# Side-chain preferences of a nanobody against Pcc1

The target is KEOPS complex subunit Pcc1 from Halobacteriales: MSRPHAATLVFDYADSTAARLVAASVEQELDDIEGDRTHATLTRSEASIEVRVTADDLTALRAGMNTWFSLVEVAESVAEV

The starting nanobody, numbered sequentially along its chain, is: QVQLVESGGGLVQAGDSLRVSCAGSGFTFSDLVMGWFRQAPGKEREFVASIPTPRIRLYADSVRGRFTISRDNAESMMYLQMNSLKPEDTAVYYCAAHRAWFRDFFEPEGFAYWGQGTQVTVSS

This is the structural model for those sequences.
Amino acid sequence: MSRPHAATLVFDYADSTAARLVAASVEQELDDIEGDRTHATLTRSEASIEVRVTADDLTALRAGMNTWFSLVEVAESVAEV
Amino acid sequence: QVQLVESGGGLVQAGDSLRVSCAGSGFTFSDLVMGWFRQAPGKEREFVASIPTPRIRLYADSVRGRFTISRDNAESMMYLQMNSLKPEDTAVYYCAAHRAWFRDFFEPEGFAYWGQGTQVTVSS
């Protein structure tokens, strides 16, 4: 809320089971804070997940978006989706 | 050669909807990260939305919930459905693309291919 830069990643899956598995894996990484200049929230609905990233500046936003994109890719690989 | 051509811009009133389209040619469309940027008079070109694959979409916070990006790889088309338009959405809308090799989904410097733009004007 207080950070002026934000963007949202939306990932669609074949079914709610796939989305739930990916979300569970990603949520474990939410507790692993690597930077103080970004924040992310995850929302799951039916067969989709959304990761909203907020940041202090555009450089931090870019880094955060890339980090979360990569983390979701890893979670997808683990969930075999 | 990658070529991108926008269409569908126009003059609408606040609260209206409009769909802009991007026709692509000269490439395997599915290999590209595609997106929409916009530029209002006197402002920097800003990110609106991108769609690296049909399953993954990114939105600027200012358009989240109002705009929907989509692509049809078989027809080599990308779309931006714009609902609940506001005067501050007035801008030239640009279609842009780069190869999926790069993980740059929202910085204009990361996009190698650009269309000529289509004007969207939202009157109050």

All structures and binding effects here are computed estimates that await experimental confirmation.

## CDR2 and its neighbours in CDR3

For the binder mutant with R to S at position 55 and I to M at position 56, predicted affinity falls relative to the starting design, the first incumbent. S55 keeps a backbone hydrogen bond to the target's D12 but loses arginine's packing there and its salt bridge to target E76. M56 reaches target L9 as well as F11 and F69, apparently without compensating.

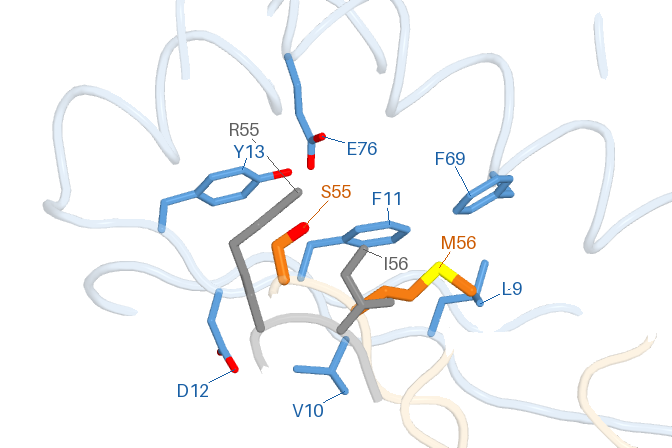
Binder R55 to S and I56 to M near target D12, F69 and E76, with old side chains gray, new ones orange and target residues blue. Dashes in these pictures mark polar contacts in a single prediction; the text counts only contacts that most of the models share.

Combining I to L at position 56, R to F at 57, Y to T at 59 and F to W at 106 is predicted to be highly unfavorable for binding. The original residues touch both the target's strand (T8, V10, F11, D12) and its helix (R62, M65). The mutant cannot be placed reliably, so contacts cannot identify the cause.

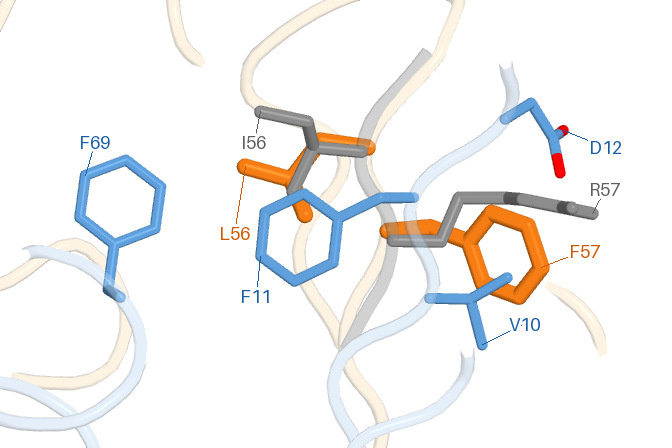
Binder R57 to F and I56 to L near target V10, F11 and D12.

Consider L to D at position 58 with F to A at 105. The pair badly hurts modelled binding and leaves the binder's orientation uncertain. In the incumbent, these positions rest on target L9, M65 and F69, nonpolar surfaces that a carboxylate and a methyl group probably cover poorly.

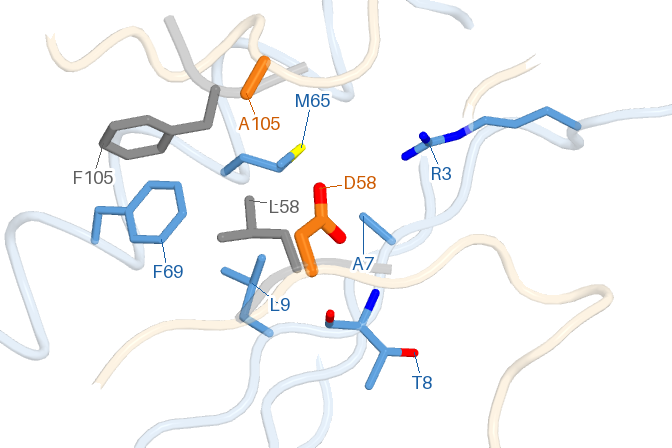
Binder L58 to D and F105 to A near target L9, M65 and F69.

The binder bearing I to V at position 56, R to S at 57, L to F at 58 and R to L at 103 is predicted to outperform the incumbent, and replaces it. V56 and F58 keep their predecessors' nonpolar partners, while the salt bridges from 57 and 103 to target D12 and E73 disappear. Phenylalanine may fit target L9 and M65 more snugly, although no single mutation can take the credit.

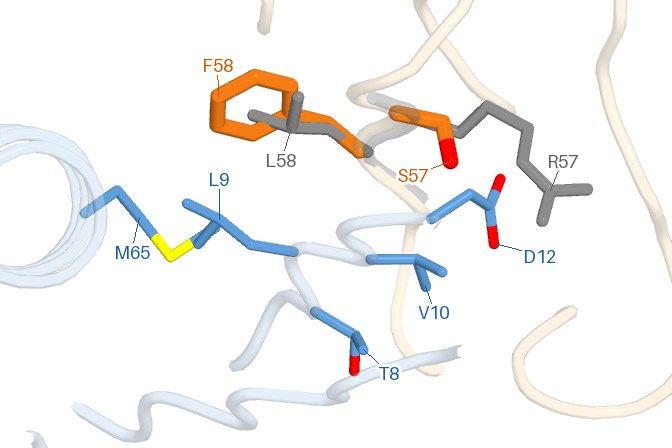
Binder L58 to F and R57 to S near target L9, V10 and M65.

## The CDR1 and CDR3 loops

With V to T at position 33 and R to P at 99, computed affinity rises, and both mutations are carried forward. Neither position holds a steady contact with the target before or after. Binder F106 gains target A7 and binder R64 leaves target T8, so the effect may be indirect, perhaps through loop shape.

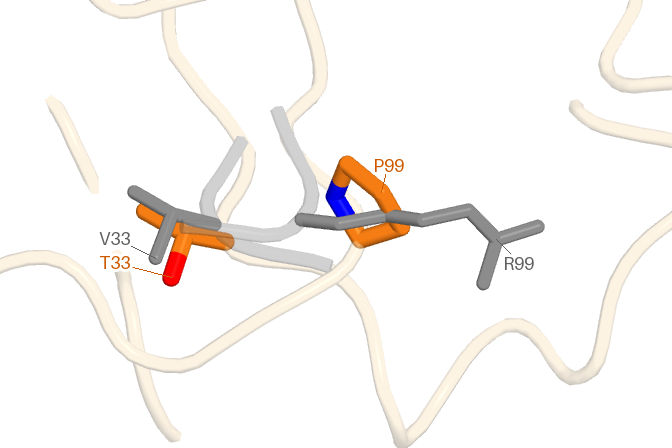
Binder V33 to T and R99 to P, with no target residue close enough to draw.

The expected effect of D to N at position 104 with E to T at 107 is unfavorable for binding. Both acids form salt bridges with target R62, whereas N104 only grazes it and T107 finds no lasting partner. Removing both charges beside this arginine plausibly explains the decline.

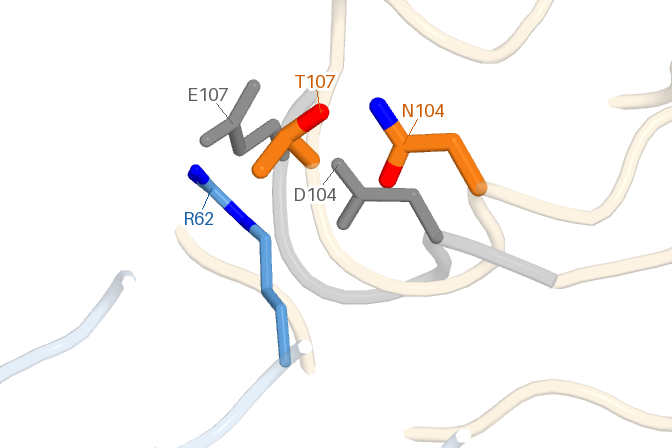
Binder D104 to N and E107 to T near target R62.

## Between the target's strand and helix

Take R to K at position 55 with V to F at 56, which hurts predicted binding. Although still positive, K55 reproduces neither the salt bridge to target E76 nor the packing on target D12. F56 adds target L9, as methionine does, again without a net benefit to the pair.

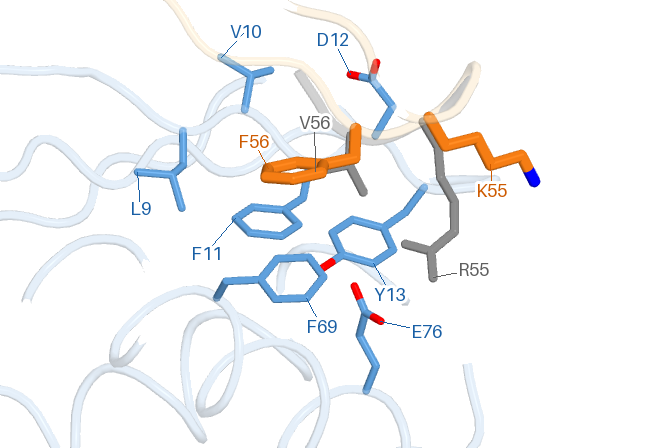
Binder R55 to K and V56 to F near target L9, D12 and E76.

The mutant carrying V to F at position 56, S to R at 57, F to Y at 58 and F to M at 106 is computed to fall far short of the incumbent. It alters nonpolar contacts across the site, including those of F106 with target A7, L61, R62 and M65. No dependable complex emerges to show which change matters.

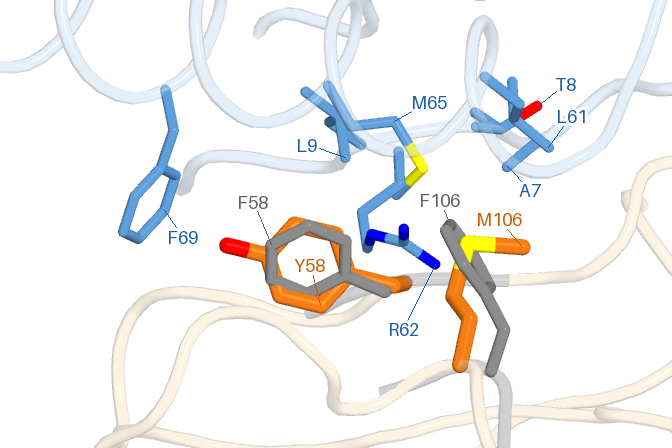
Binder F106 to M and F58 to Y near target L9, L61 and M65.

For S to Y at position 57, F to Y at 58, Y to K at 59 and F to Y at 106, modelled affinity falls. Y57 adds packing on target V10, which K59 gives up for target T8 and a salt bridge to E50. Y58 keeps its partners, while Y106 loses target A7. Hydroxyls at 58 and 106 may be costly in such nonpolar surroundings.

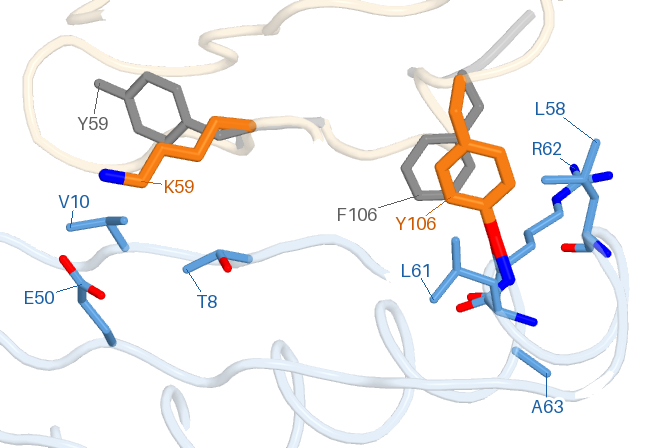
Binder F106 to Y and Y59 to K near target T8, E50 and L61.

Pairing F to I at position 106 with E to T at 107 is favorable for predicted binding and gives a new incumbent. I106 releases target A7 but holds L61, R62 and M65, and T107 trades a salt bridge for packing on the target's L58 and R62. Binder L103 gains a backbone hydrogen bond to target N66, and binder F105 settles on target F69, suggesting a better seated loop. The same threonine fares worse alongside N104, so its value may depend on its neighbours.

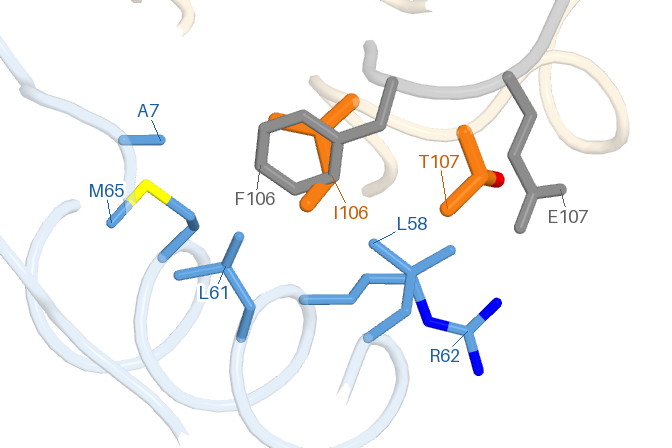
Binder F106 to I and E107 to T near target L58, R62 and M65.

## Around the target's R62 and F69

Next comes L to V at position 103 with D to K at 104, which severely hurts computed binding. V103 adds packing on target N66, but K104 puts a positive charge against target R62. Repulsion may shift the loop, since binder I106 and T107 lose target M65 and L58, respectively.

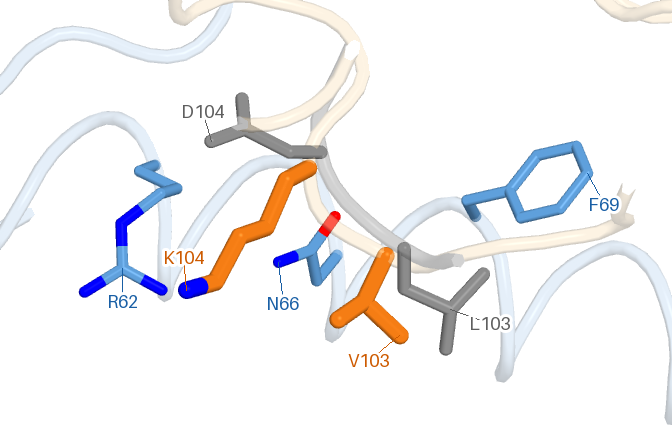
Binder L103 to V and D104 to K near target R62 and N66.

The binder with V to I at position 56, S to D at 57, L to G at 103 and D to E at 104 is expected to underperform the incumbent by a wide margin. I56 keeps its contacts and E104 gains a salt bridge to target R62. However, D57 brings like charge near target D12, G103 loses the hydrogen bond to target N66, and binder I106 and T107 again shed packing. Repulsion and a looser loop could both contribute.

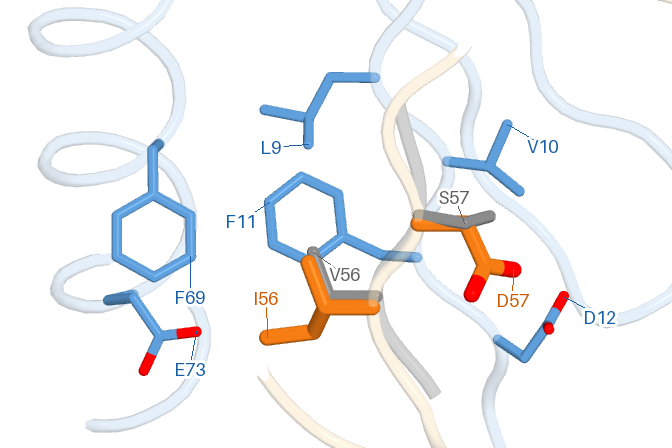
Binder V56 to I and S57 to D near target F11 and D12.

With P to L at position 52 and F to S at 105, predicted affinity drops steeply. L52 lies against target F69, which proline only brushes, but S105 abandons the ring's contacts with target N66 and F69. Binder F58 and I106 also slip from target F69 and M65, suggesting that the ring supports neighbouring packing.

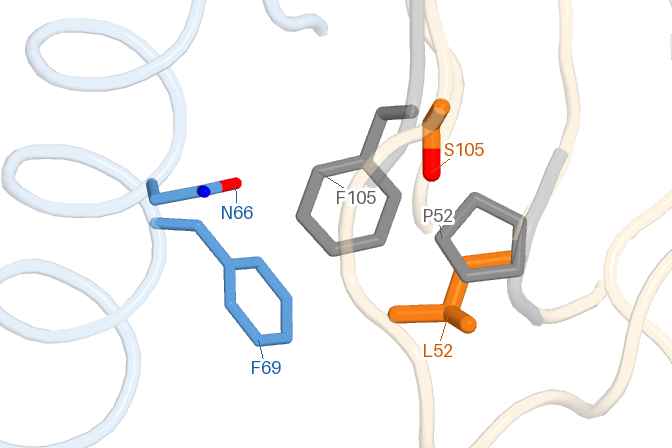
Binder F105 to S and P52 to L near target N66 and F69.

The modelled effect of V to Y at position 56 with Y to L at 59 is strongly unfavorable. Y56 adds a hydrogen bond to target E76, and L59 preserves the contacts with target T8 and V10. These local contacts do not explain the result, although binder I106 again parts from target M65.

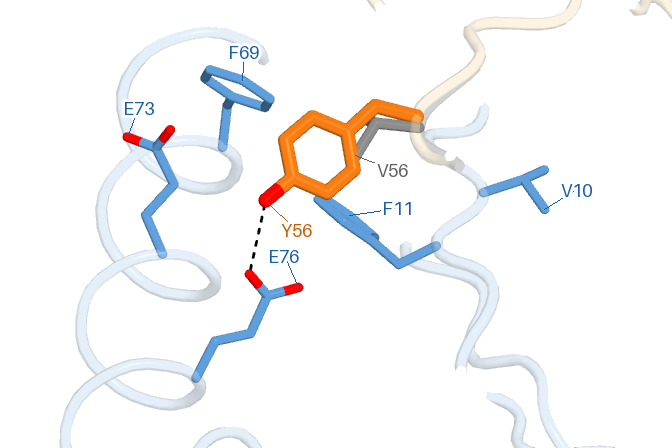
Binder V56 to Y near target F11, F69 and E76.

## The target's acidic edge and helical face

Turning to P to K at position 52 with R to S at 55, predicted binding hardly changes, and the incumbent stays. S55 loses the salt bridge to target E76 but here keeps its packing on D12, while K52 makes fuller contact with target F69. That gain may offset the missing bridge.

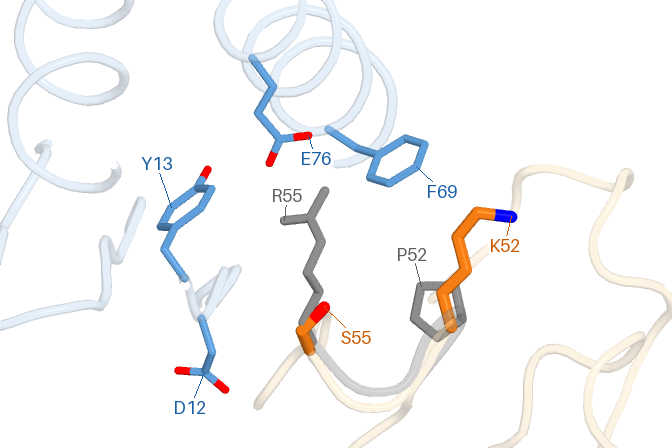
Binder R55 to S and P52 to K near target D12, F69 and E76.

The mutant bearing R to E at position 55 and F to V at 105 is predicted to perform far below the incumbent. E55 retains only the backbone bond to target D12, and its charge probably suits neither D12 nor E76. V105, like serine there, fails to hold target N66 and F69.

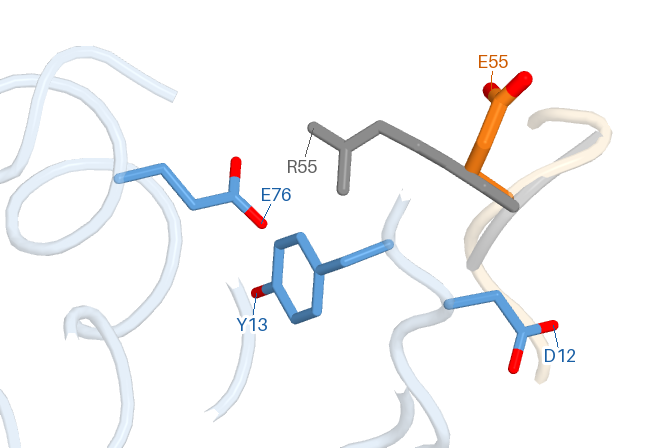
Binder R55 to E near target D12, Y13 and E76.

For R to H at position 55, V to F at 56, S to N at 57 and D to N at 104, computed affinity falls sharply. The first three mutations alter the segment paired with target V10 through D12, and the fourth lies by target R62. The complex is too uncertain to interpret further.

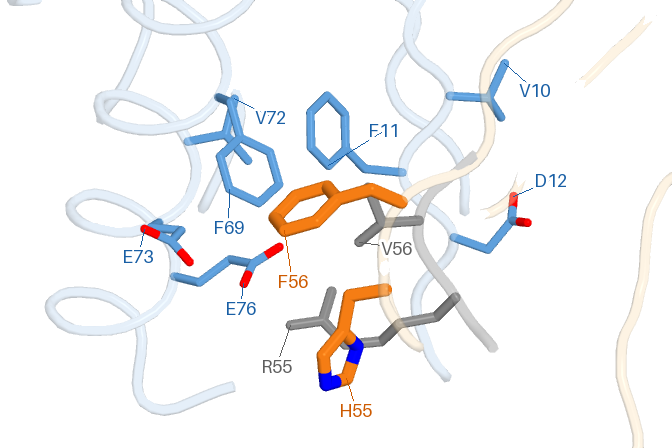
Binder V56 to F and R55 to H near target F11, D12 and E76.

Combining L to M at position 103 with I to P at 106 is very unfavorable for modelled binding. M103 lacks the hydrogen bond to target N66, and P106 loses target L61, R62 and M65. Proline may distort the loop, as binder F105 also moves from target F69 to L61.

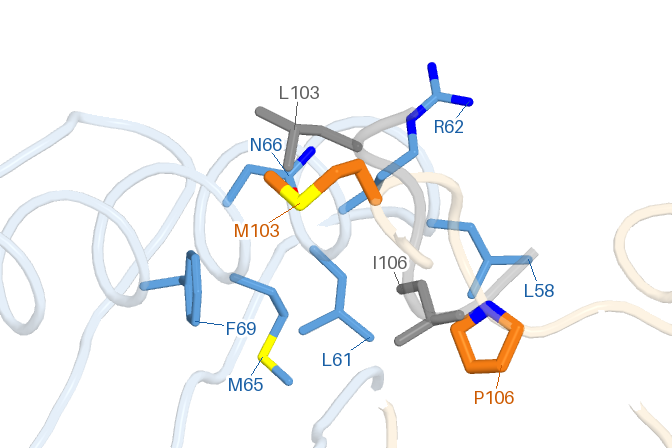
Binder I106 to P and L103 to M near target L61, M65 and N66.

## The interface as a whole

The best design carries T33, V56, S57, F58, P99, L103, I106 and T107, and is predicted to bind far better than the starting nanobody, through a confidently modelled interface.

Its sequence is: QVQLVESGGGLVQAGDSLRVSCAGSGFTFSDLTMGWFRQAPGKEREFVASIPTPRVSFYADSVRGRFTISRDNAESMMYLQMNSLKPEDTAVYYCAAHPAWFLDFITPEGFAYWGQGTQVTVSS

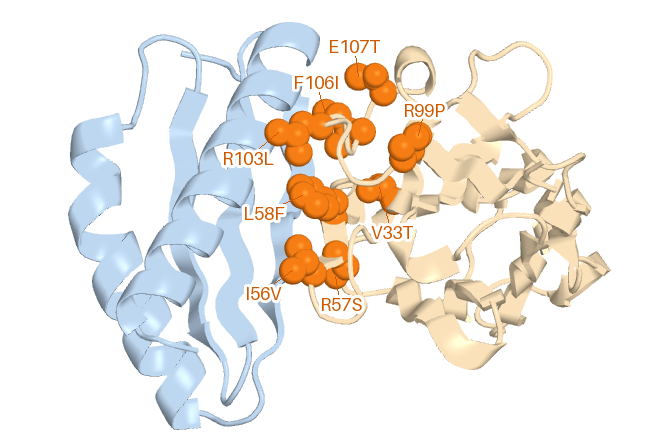
The final complex, with the target pale blue, the binder pale orange and the mutated side chains as orange spheres.

The predictions favor a binder whose positions 55, 57 and 59 pair through the backbone with the target's D12, V10 and T8, while framework D61 forms a salt bridge with target R52. Arginine suits 55, although serine is tolerated alongside K52, and serine suffices at 57 with tyrosine kept at 59. A compact valine at 56 and phenylalanine at 58 cover the nonpolar patch of target L9, F11, M65 and F69.

Against the target's helix, the favored binder offers a backbone hydrogen bond from L103, an acid at 104 beside target R62, an aromatic ring at 105, and isoleucine followed by threonine at 106 and 107. T33 and P99 appear to help as a pair from outside the interface.

Because every mutant combines changes, the cautions are inferences. Weaker predicted binding accompanies acids at binder positions 55, 57 or 58, aromatic rings at 56, lysine at 104, small side chains at 105 and proline at 106. New contacts elsewhere are not expected to pay when they come at the cost of I106's packing on the target's M65.